# Mutations in a nanobody against a bacterial MORN repeat variant

The target is a bacterial MORN repeat variant: MSPEPIPSSAAPDGAPVASPVSSPVSRVDHYANGQTKASGSTLDGELHGEWEWFRTDGTLMRTGEFDRGRQIGVWRTWARDGSLVKETLFH

The starting nanobody, numbered sequentially rather than by an antibody scheme: EVQLVESGGGVVQPGGSLRLSCAASGFPFTNKLMYWYRQAAGIERELIATITPLGRAKYVDSVKGRFTISRDNSENTMYLQMNSLRAEDTGLYYCARPKGANPDELYWGQGTLVTVSS

Modelled complex:
């Protein structure tokens, strides 16, 4: 069924339109002194997507991914010099 | 020694574009949070953009949609693409990075001047 021309991706004649899906929202957490502690996104209030954690000197400490609050994929701990210290795989 | 050297400033008409560069040396650039600040005459320096090692950017509202921060970790260089420039964007632009636990302690570049005038 082709909708009446409400042009491009338009709703069909009289049919209900599906609700938009949620989009991730950027989030930054800070240490008490205001420096960036963590950066990533949330989806519907839950941690989602790729996340980065930092030491107080701004060096990357940990990276990993969430799927709506659940840890997934490869999580890595990084040394101050940027070398890889540890990997953990989550299912 | 930590060095940060900004370039790319100049005079441009309103609505114009400029691309700033920050060349970094003396530290492991690839794992550091990096910042762009600006300073208008008579005002304290203002943080305008941040970028994480993985390239995640954050902006203040006054520049969102007009400025883009980016980094090239292989060249130890950070960039600020400034589009749709306005008179209020006039000022000195600095790159910076955290120095230690104290948030008031940063390494700074010398600054590059951006002038937006008709």

Nothing here is measured in a laboratory: both the structures and the effect of each mutation are computed predictions.

## Variant 1: R97Y

R97Y is built from the starting design, which is the first template, or best design so far. It is predicted to bind neither more strongly nor more weakly. In CDR3, R97 only grazes target D57, and tyrosine finds no lasting contact, so there is probably little to lose. R97 stays.

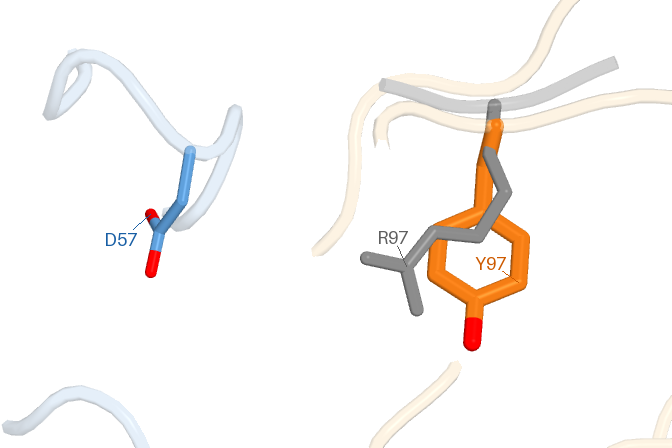
R97Y near target D57, with the old side chain gray, the new one orange and the target blue. In every panel, a dashed line is a polar contact in that particular model; a bond that most other predictions lack is treated as absent in the text.

## Variant 2: P53R

P53R seems to hurt predicted binding. The CDR2 proline rests against target F54 and L60, whereas the arginine variant cannot be placed reliably. A long, charged side chain probably suits this nonpolar patch less than a compact ring does.

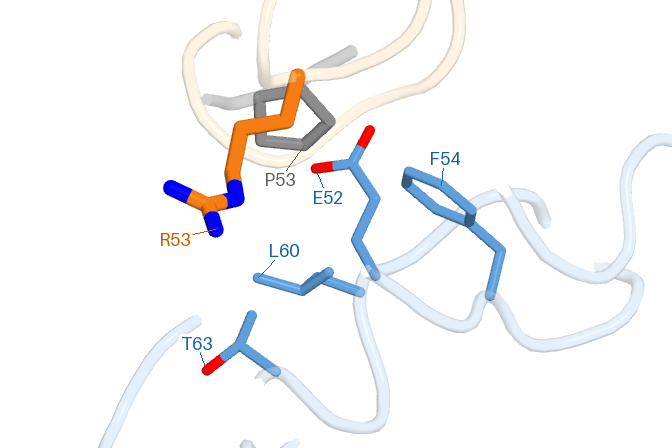
P53R with target E52, F54, L60 and T63.

## Variant 3: L54V

After L54V, the binder is expected to lose affinity relative to the template. In CDR2, L54 lies against target E50 and E52, and its backbone hydrogen-bonds to the latter. Valine may be too short to cover this surface, although the variant's binding geometry is uncertain.

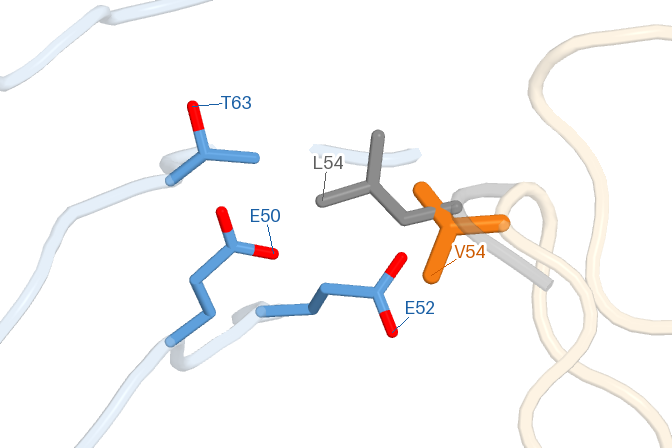
L54V with target E50, E52 and T63.

## Variant 4: R56I

R56I is predicted to reduce affinity. This CDR2 arginine lies across target S39 and G40, hydrogen-bonding to S41 and the E50 backbone. The variant has no dependable pose, plausibly because isoleucine lacks arginine's reach and side-chain hydrogen-bond donors.

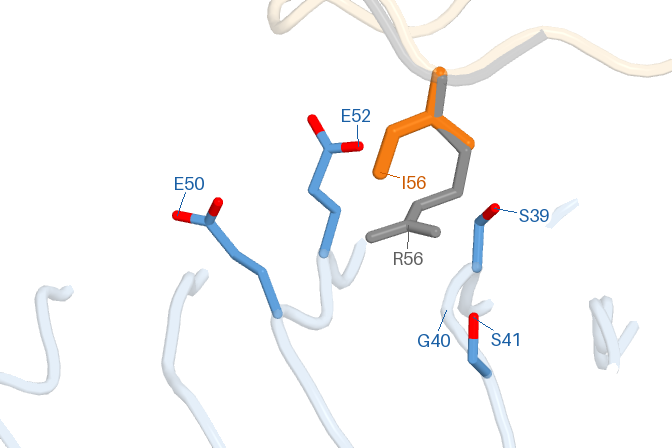
R56I laid onto the template's pose, with target S39, G40, S41, E50 and E52.

## Variant 5: L33Q

Against the target, the L33Q form is modelled to perform worse than the template. In CDR1, L33 contacts target T36, F54 and G58, and shares a backbone hydrogen bond with that glycine. Glutamine leaves the complex poorly defined, perhaps because its amide is costly to bury beside an aromatic ring.

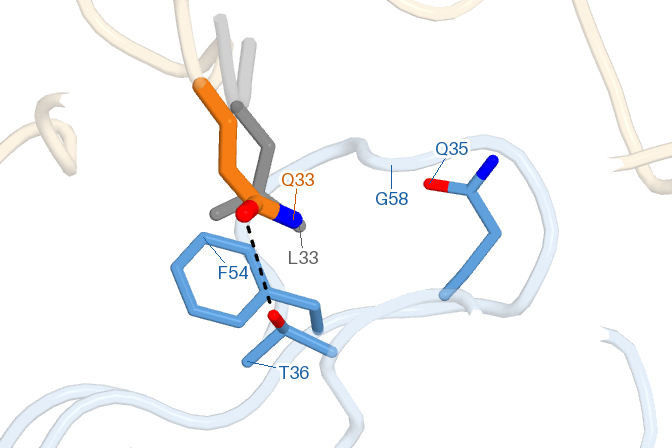
L33Q with target Q35, T36, F54 and G58.

## Variant 6: G100Q

G100Q merits a look because it impairs predicted binding. The backbone of G100, in CDR3, hydrogen-bonds to target Q35, but no trustworthy arrangement emerges with glutamine. The loop may need a conformation that glycine adopts more easily. The starting design remains the template.

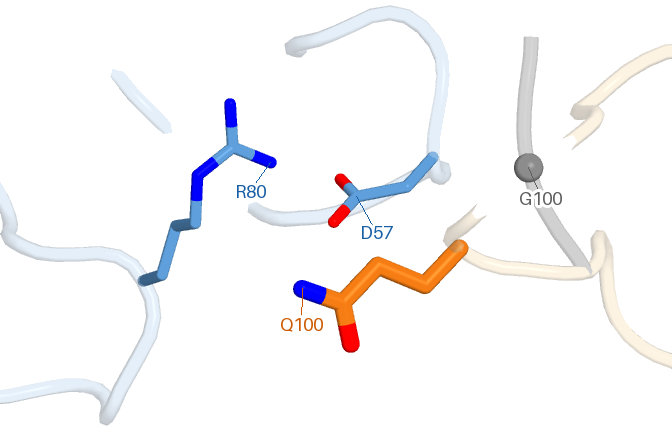
G100Q laid onto the template's pose, with target D57 and R80.

## Variant 7: N31I

Built from that template, the N31I variant is predicted to be the stronger binder. In CDR1, N31 touches target G82 and hydrogen-bonds to the backbones of L60 and R80. Isoleucine gives up the R80 bond, keeps the other contacts and adds packing against target T59, L60 and R80. Binder A101 also meets target T56. The broader nonpolar contact appears to outweigh the lost bond, and N31I is carried forward.

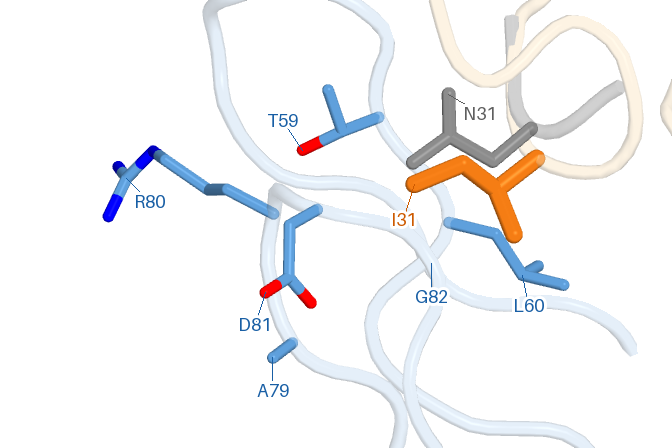
N31I with target T59, L60, R80 and G82.

## Variant 8: R56Y

R56Y seems to weaken computed binding. In the new template, R56 covers target S39 and G40 and hydrogen-bonds to S26, S39, S41 and the G40 backbone. The variant docks differently, placing tyrosine against target Q35, D57 and G58, with a hydrogen bond to the D57 backbone. Together with R56I, this suggests that arginine helps fix the binder's orientation.

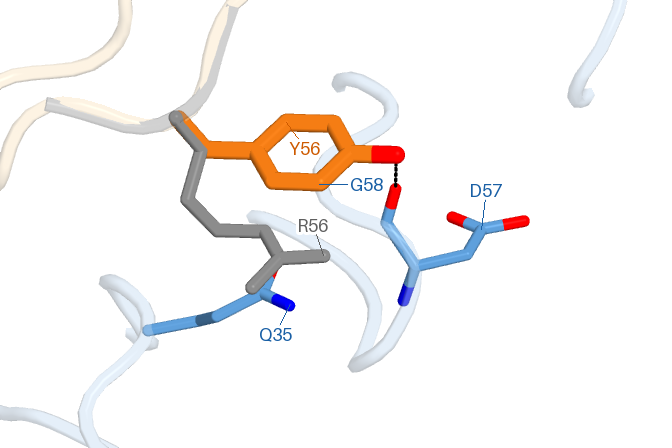
R56Y with target Q35, D57 and G58, the old binder laid onto the new pose.

## Variant 9: P53H

After P53H, the binder shows a large predicted loss of affinity. Proline's fit against target F54 and L60 gives way to an uncertain pose. Histidine is bulkier and more polar, and it may also leave CDR2 less constrained.

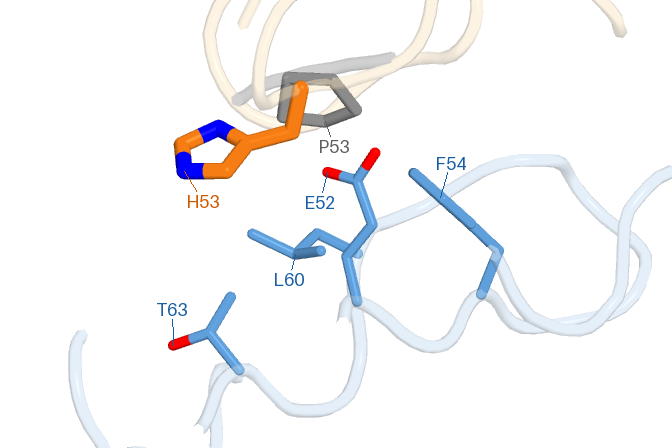
P53H with target E52, F54, L60 and T63.

## Variant 10: P53R

P53R, now compared with the template carrying N31I, is predicted to reduce affinity sharply. Removing the proline that sits on target F54 and L60 again yields no convincing complex. Better packing in CDR1 apparently cannot compensate.

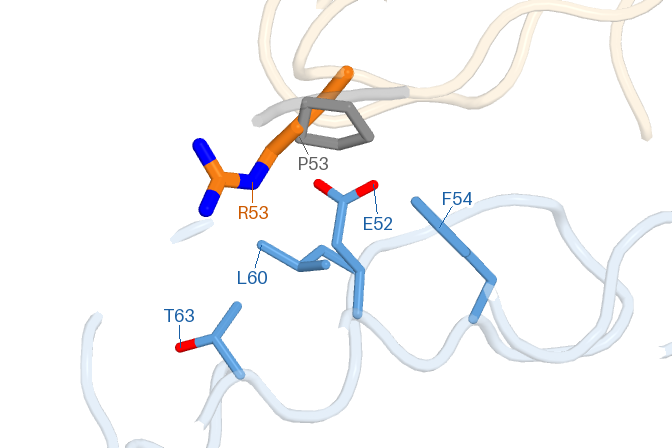
P53R with target E52, F54, L60 and T63.

## Variant 11: A101D

The A101D form is modelled to perform better than the template. In CDR3, A101 touches target T56 and bonds through its backbone to target N33. Aspartate keeps both contacts, adds a backbone hydrogen bond to target Q35, and hydrogen-bonds to target T56 and the D57 backbone. These bonds seem to outweigh repulsion from the nearby D57 carboxylate. A101D joins the template.

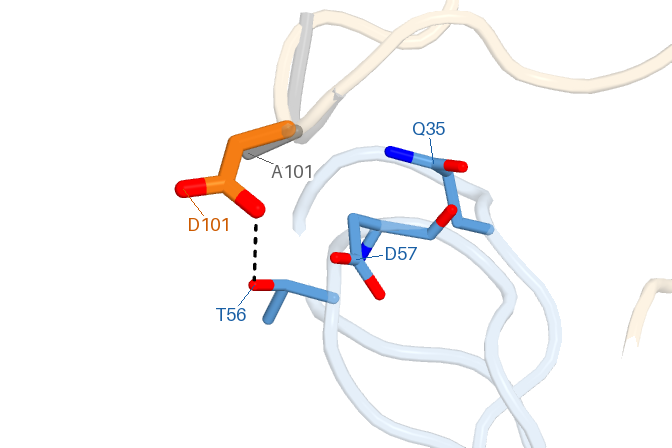
A101D with target Q35, T56 and D57.

## Variant 12: N102S

N102S is worth noting because it does not move predicted binding. Either residue at this CDR3 position merely brushes target Q35. Elsewhere, binder R56, G100 and D101 lose hydrogen bonds while K32 gains a bond to the backbone of target D57, with no evident net effect. N102 stays.

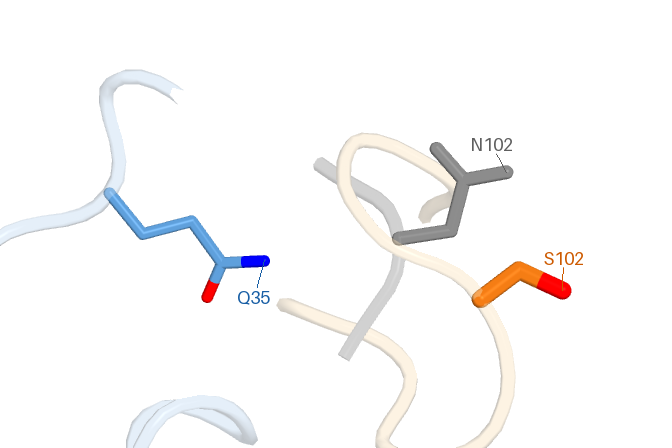
N102S with target Q35.

## Variant 13: K32Y

The K32Y variant is predicted to be a stronger binder than its template. Both residues lean from CDR1 onto target T59, so the contacts do not explain the gain, though a rigid ring might pack more effectively than a flexible lysine. K32Y is carried forward.

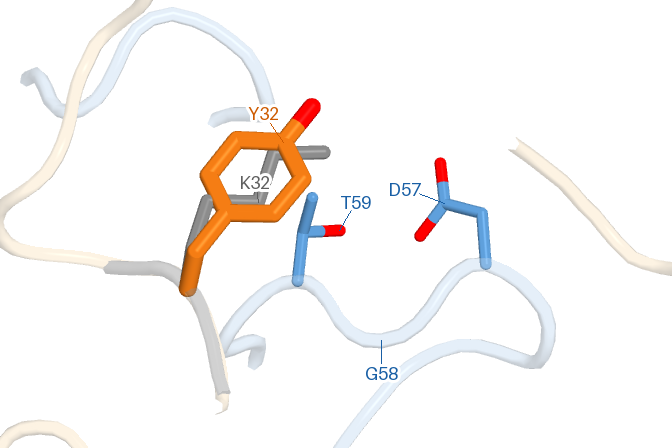
K32Y with target D57, G58 and T59.

## Variant 14: D101S

D101S seems neutral for predicted binding. Serine retains the hydrogen bonds to target N33 and T56 but loses those to Q35 and D57. Considering alanine, aspartate and serine together, bonding to target T56 probably matters more than negative charge. The template keeps D101.

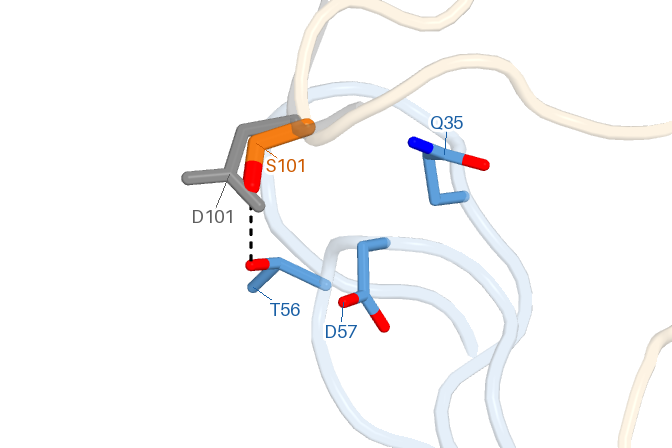
D101S with target Q35, T56 and D57.

## Variant 15: L33H

After L33H, the binder is expected to lose affinity. Histidine still meets target T36 and F54 but loses leucine's packing and backbone bond with target G58, which also slips away from binder P98. The flat, polar ring may keep the backbones from pairing.

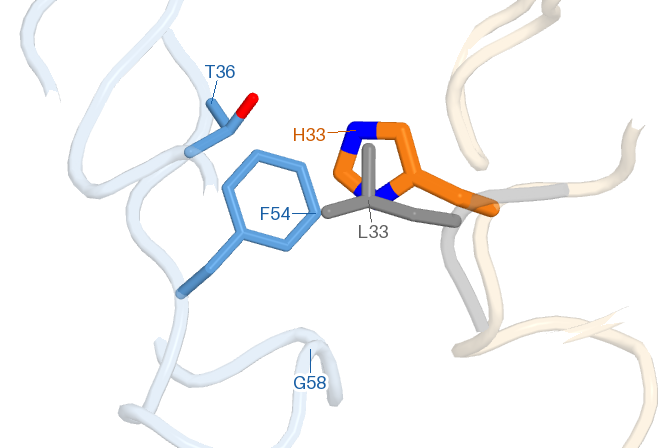
L33H with target T36, F54 and G58.

## Variant 16: P53H

P53H, compared with a template that now includes A101D and K32Y, is predicted to reduce affinity. The loss is milder than before: histidine keeps contact with target F54 and L60, and its backbone hydrogen-bonds to target E52. Binder R56 trades its bond to target S41 for a salt bridge with E52, while binder L54 and G100 lose their links to target T63 and Q35, respectively. The larger ring seems to fit at the expense of other contacts.

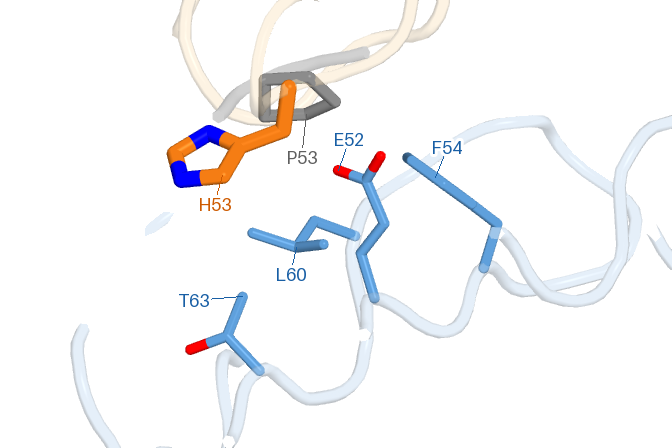
P53H with target E52, F54, L60 and T63.

## Variant 17: I31T

The I31T form is modelled to perform far worse than the template. Threonine preserves the backbone bond to target L60 and contact with L60 and G82, but no longer packs against target T59 or R80. As with asparagine, a smaller polar residue seems unable to fill this site.

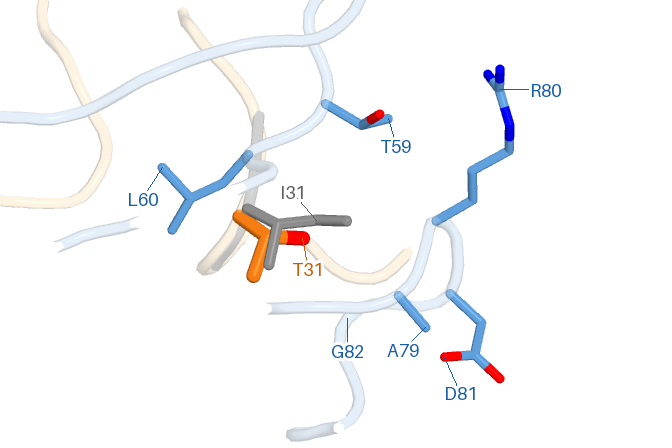
I31T with target T59, L60, R80 and G82.

## Variant 18: P53L

P53L deserves attention because it greatly impairs predicted binding. Although leucine is nonpolar, like proline's target partners F54 and L60, the variant has no reliable placement. Proline's shape or backbone restraint therefore probably matters beyond its hydrophobicity.

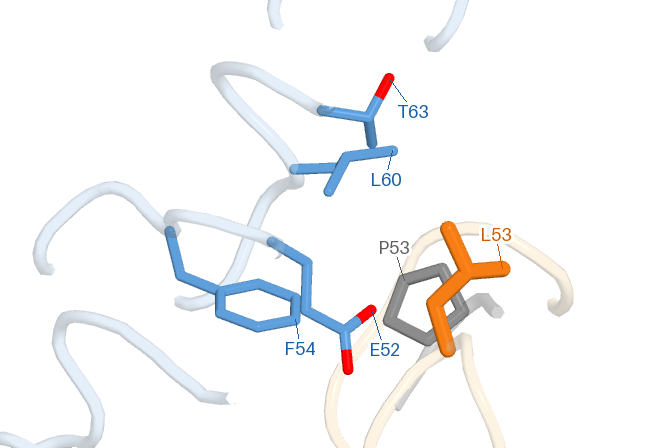
P53L with target E52, F54, L60 and T63.

## Variant 19: L33T

Built from the same template, the L33T variant is predicted to be the weaker binder. Threonine scarcely reaches target F54 and G58, and loses both the T36 contact and the G58 backbone bond. Binder L54 and D101 gain packing while P98 and P103 lose some. Threonine is probably too short and polar here, and L33 stays.

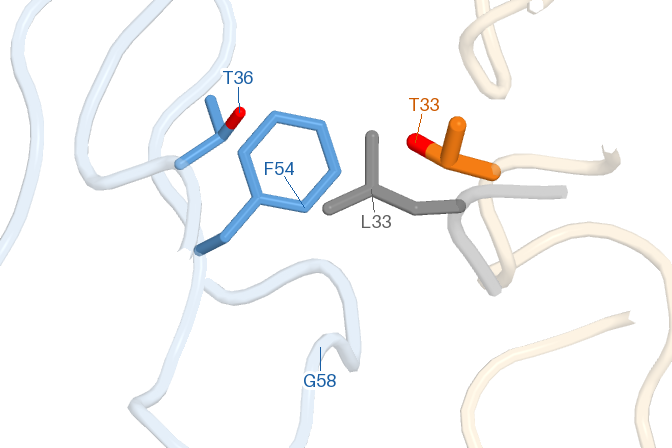
L33T with target T36, F54 and G58.

## N31I+K32Y+A101D

The best design overall is N31I+K32Y+A101D, predicted to bind far better than the start and with a confidently modelled interface: EVQLVESGGGVVQPGGSLRLSCAASGFPFTIYLMYWYRQAAGIERELIATITPLGRAKYVDSVKGRFTISRDNSENTMYLQMNSLRAEDTGLYYCARPKGDNPDELYWGQGTLVTVSS

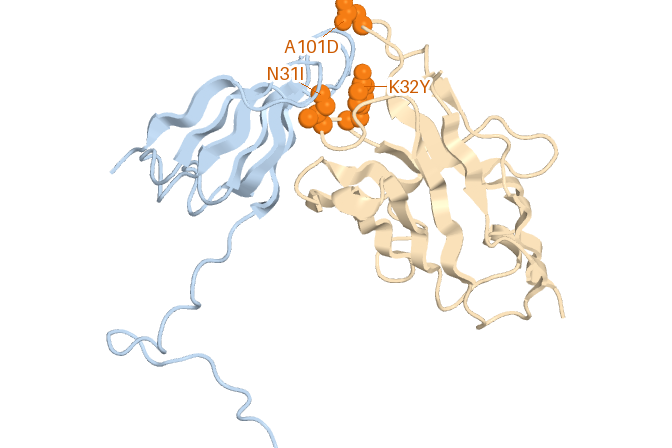
The final complex, with the target pale blue, the binder pale orange and the N31I+K32Y+A101D side chains as orange spheres.

## What the target wants from a binder

In CDR1, the predictions favor aliphatic side chains alongside backbone pairing: I31 against target T59, L60, R80 and G82, and L33 against target T36, F54 and G58. Every polar alternative tried at these positions fares worse. Between them, tyrosine is preferred to lysine.

In CDR2, they favor compact P53 on target F54 and L60, leucine over valine at binder position 54, and R56 donating hydrogen bonds to target S26, S39 and S41. Binder T52 also contacts target E52 and F54, but is untested.

In CDR3, they favor G100 beside target Q35, and a small hydrogen-bonding residue, aspartate or serine, at position 101 facing target T56. Binder positions 97 and 102 tolerate the mutations tried.

The changes they disfavor are polar residues at binder positions 31 and 33, bulkier ones at 53 and 100, a shorter one at 54, and loss of the arginine at 56.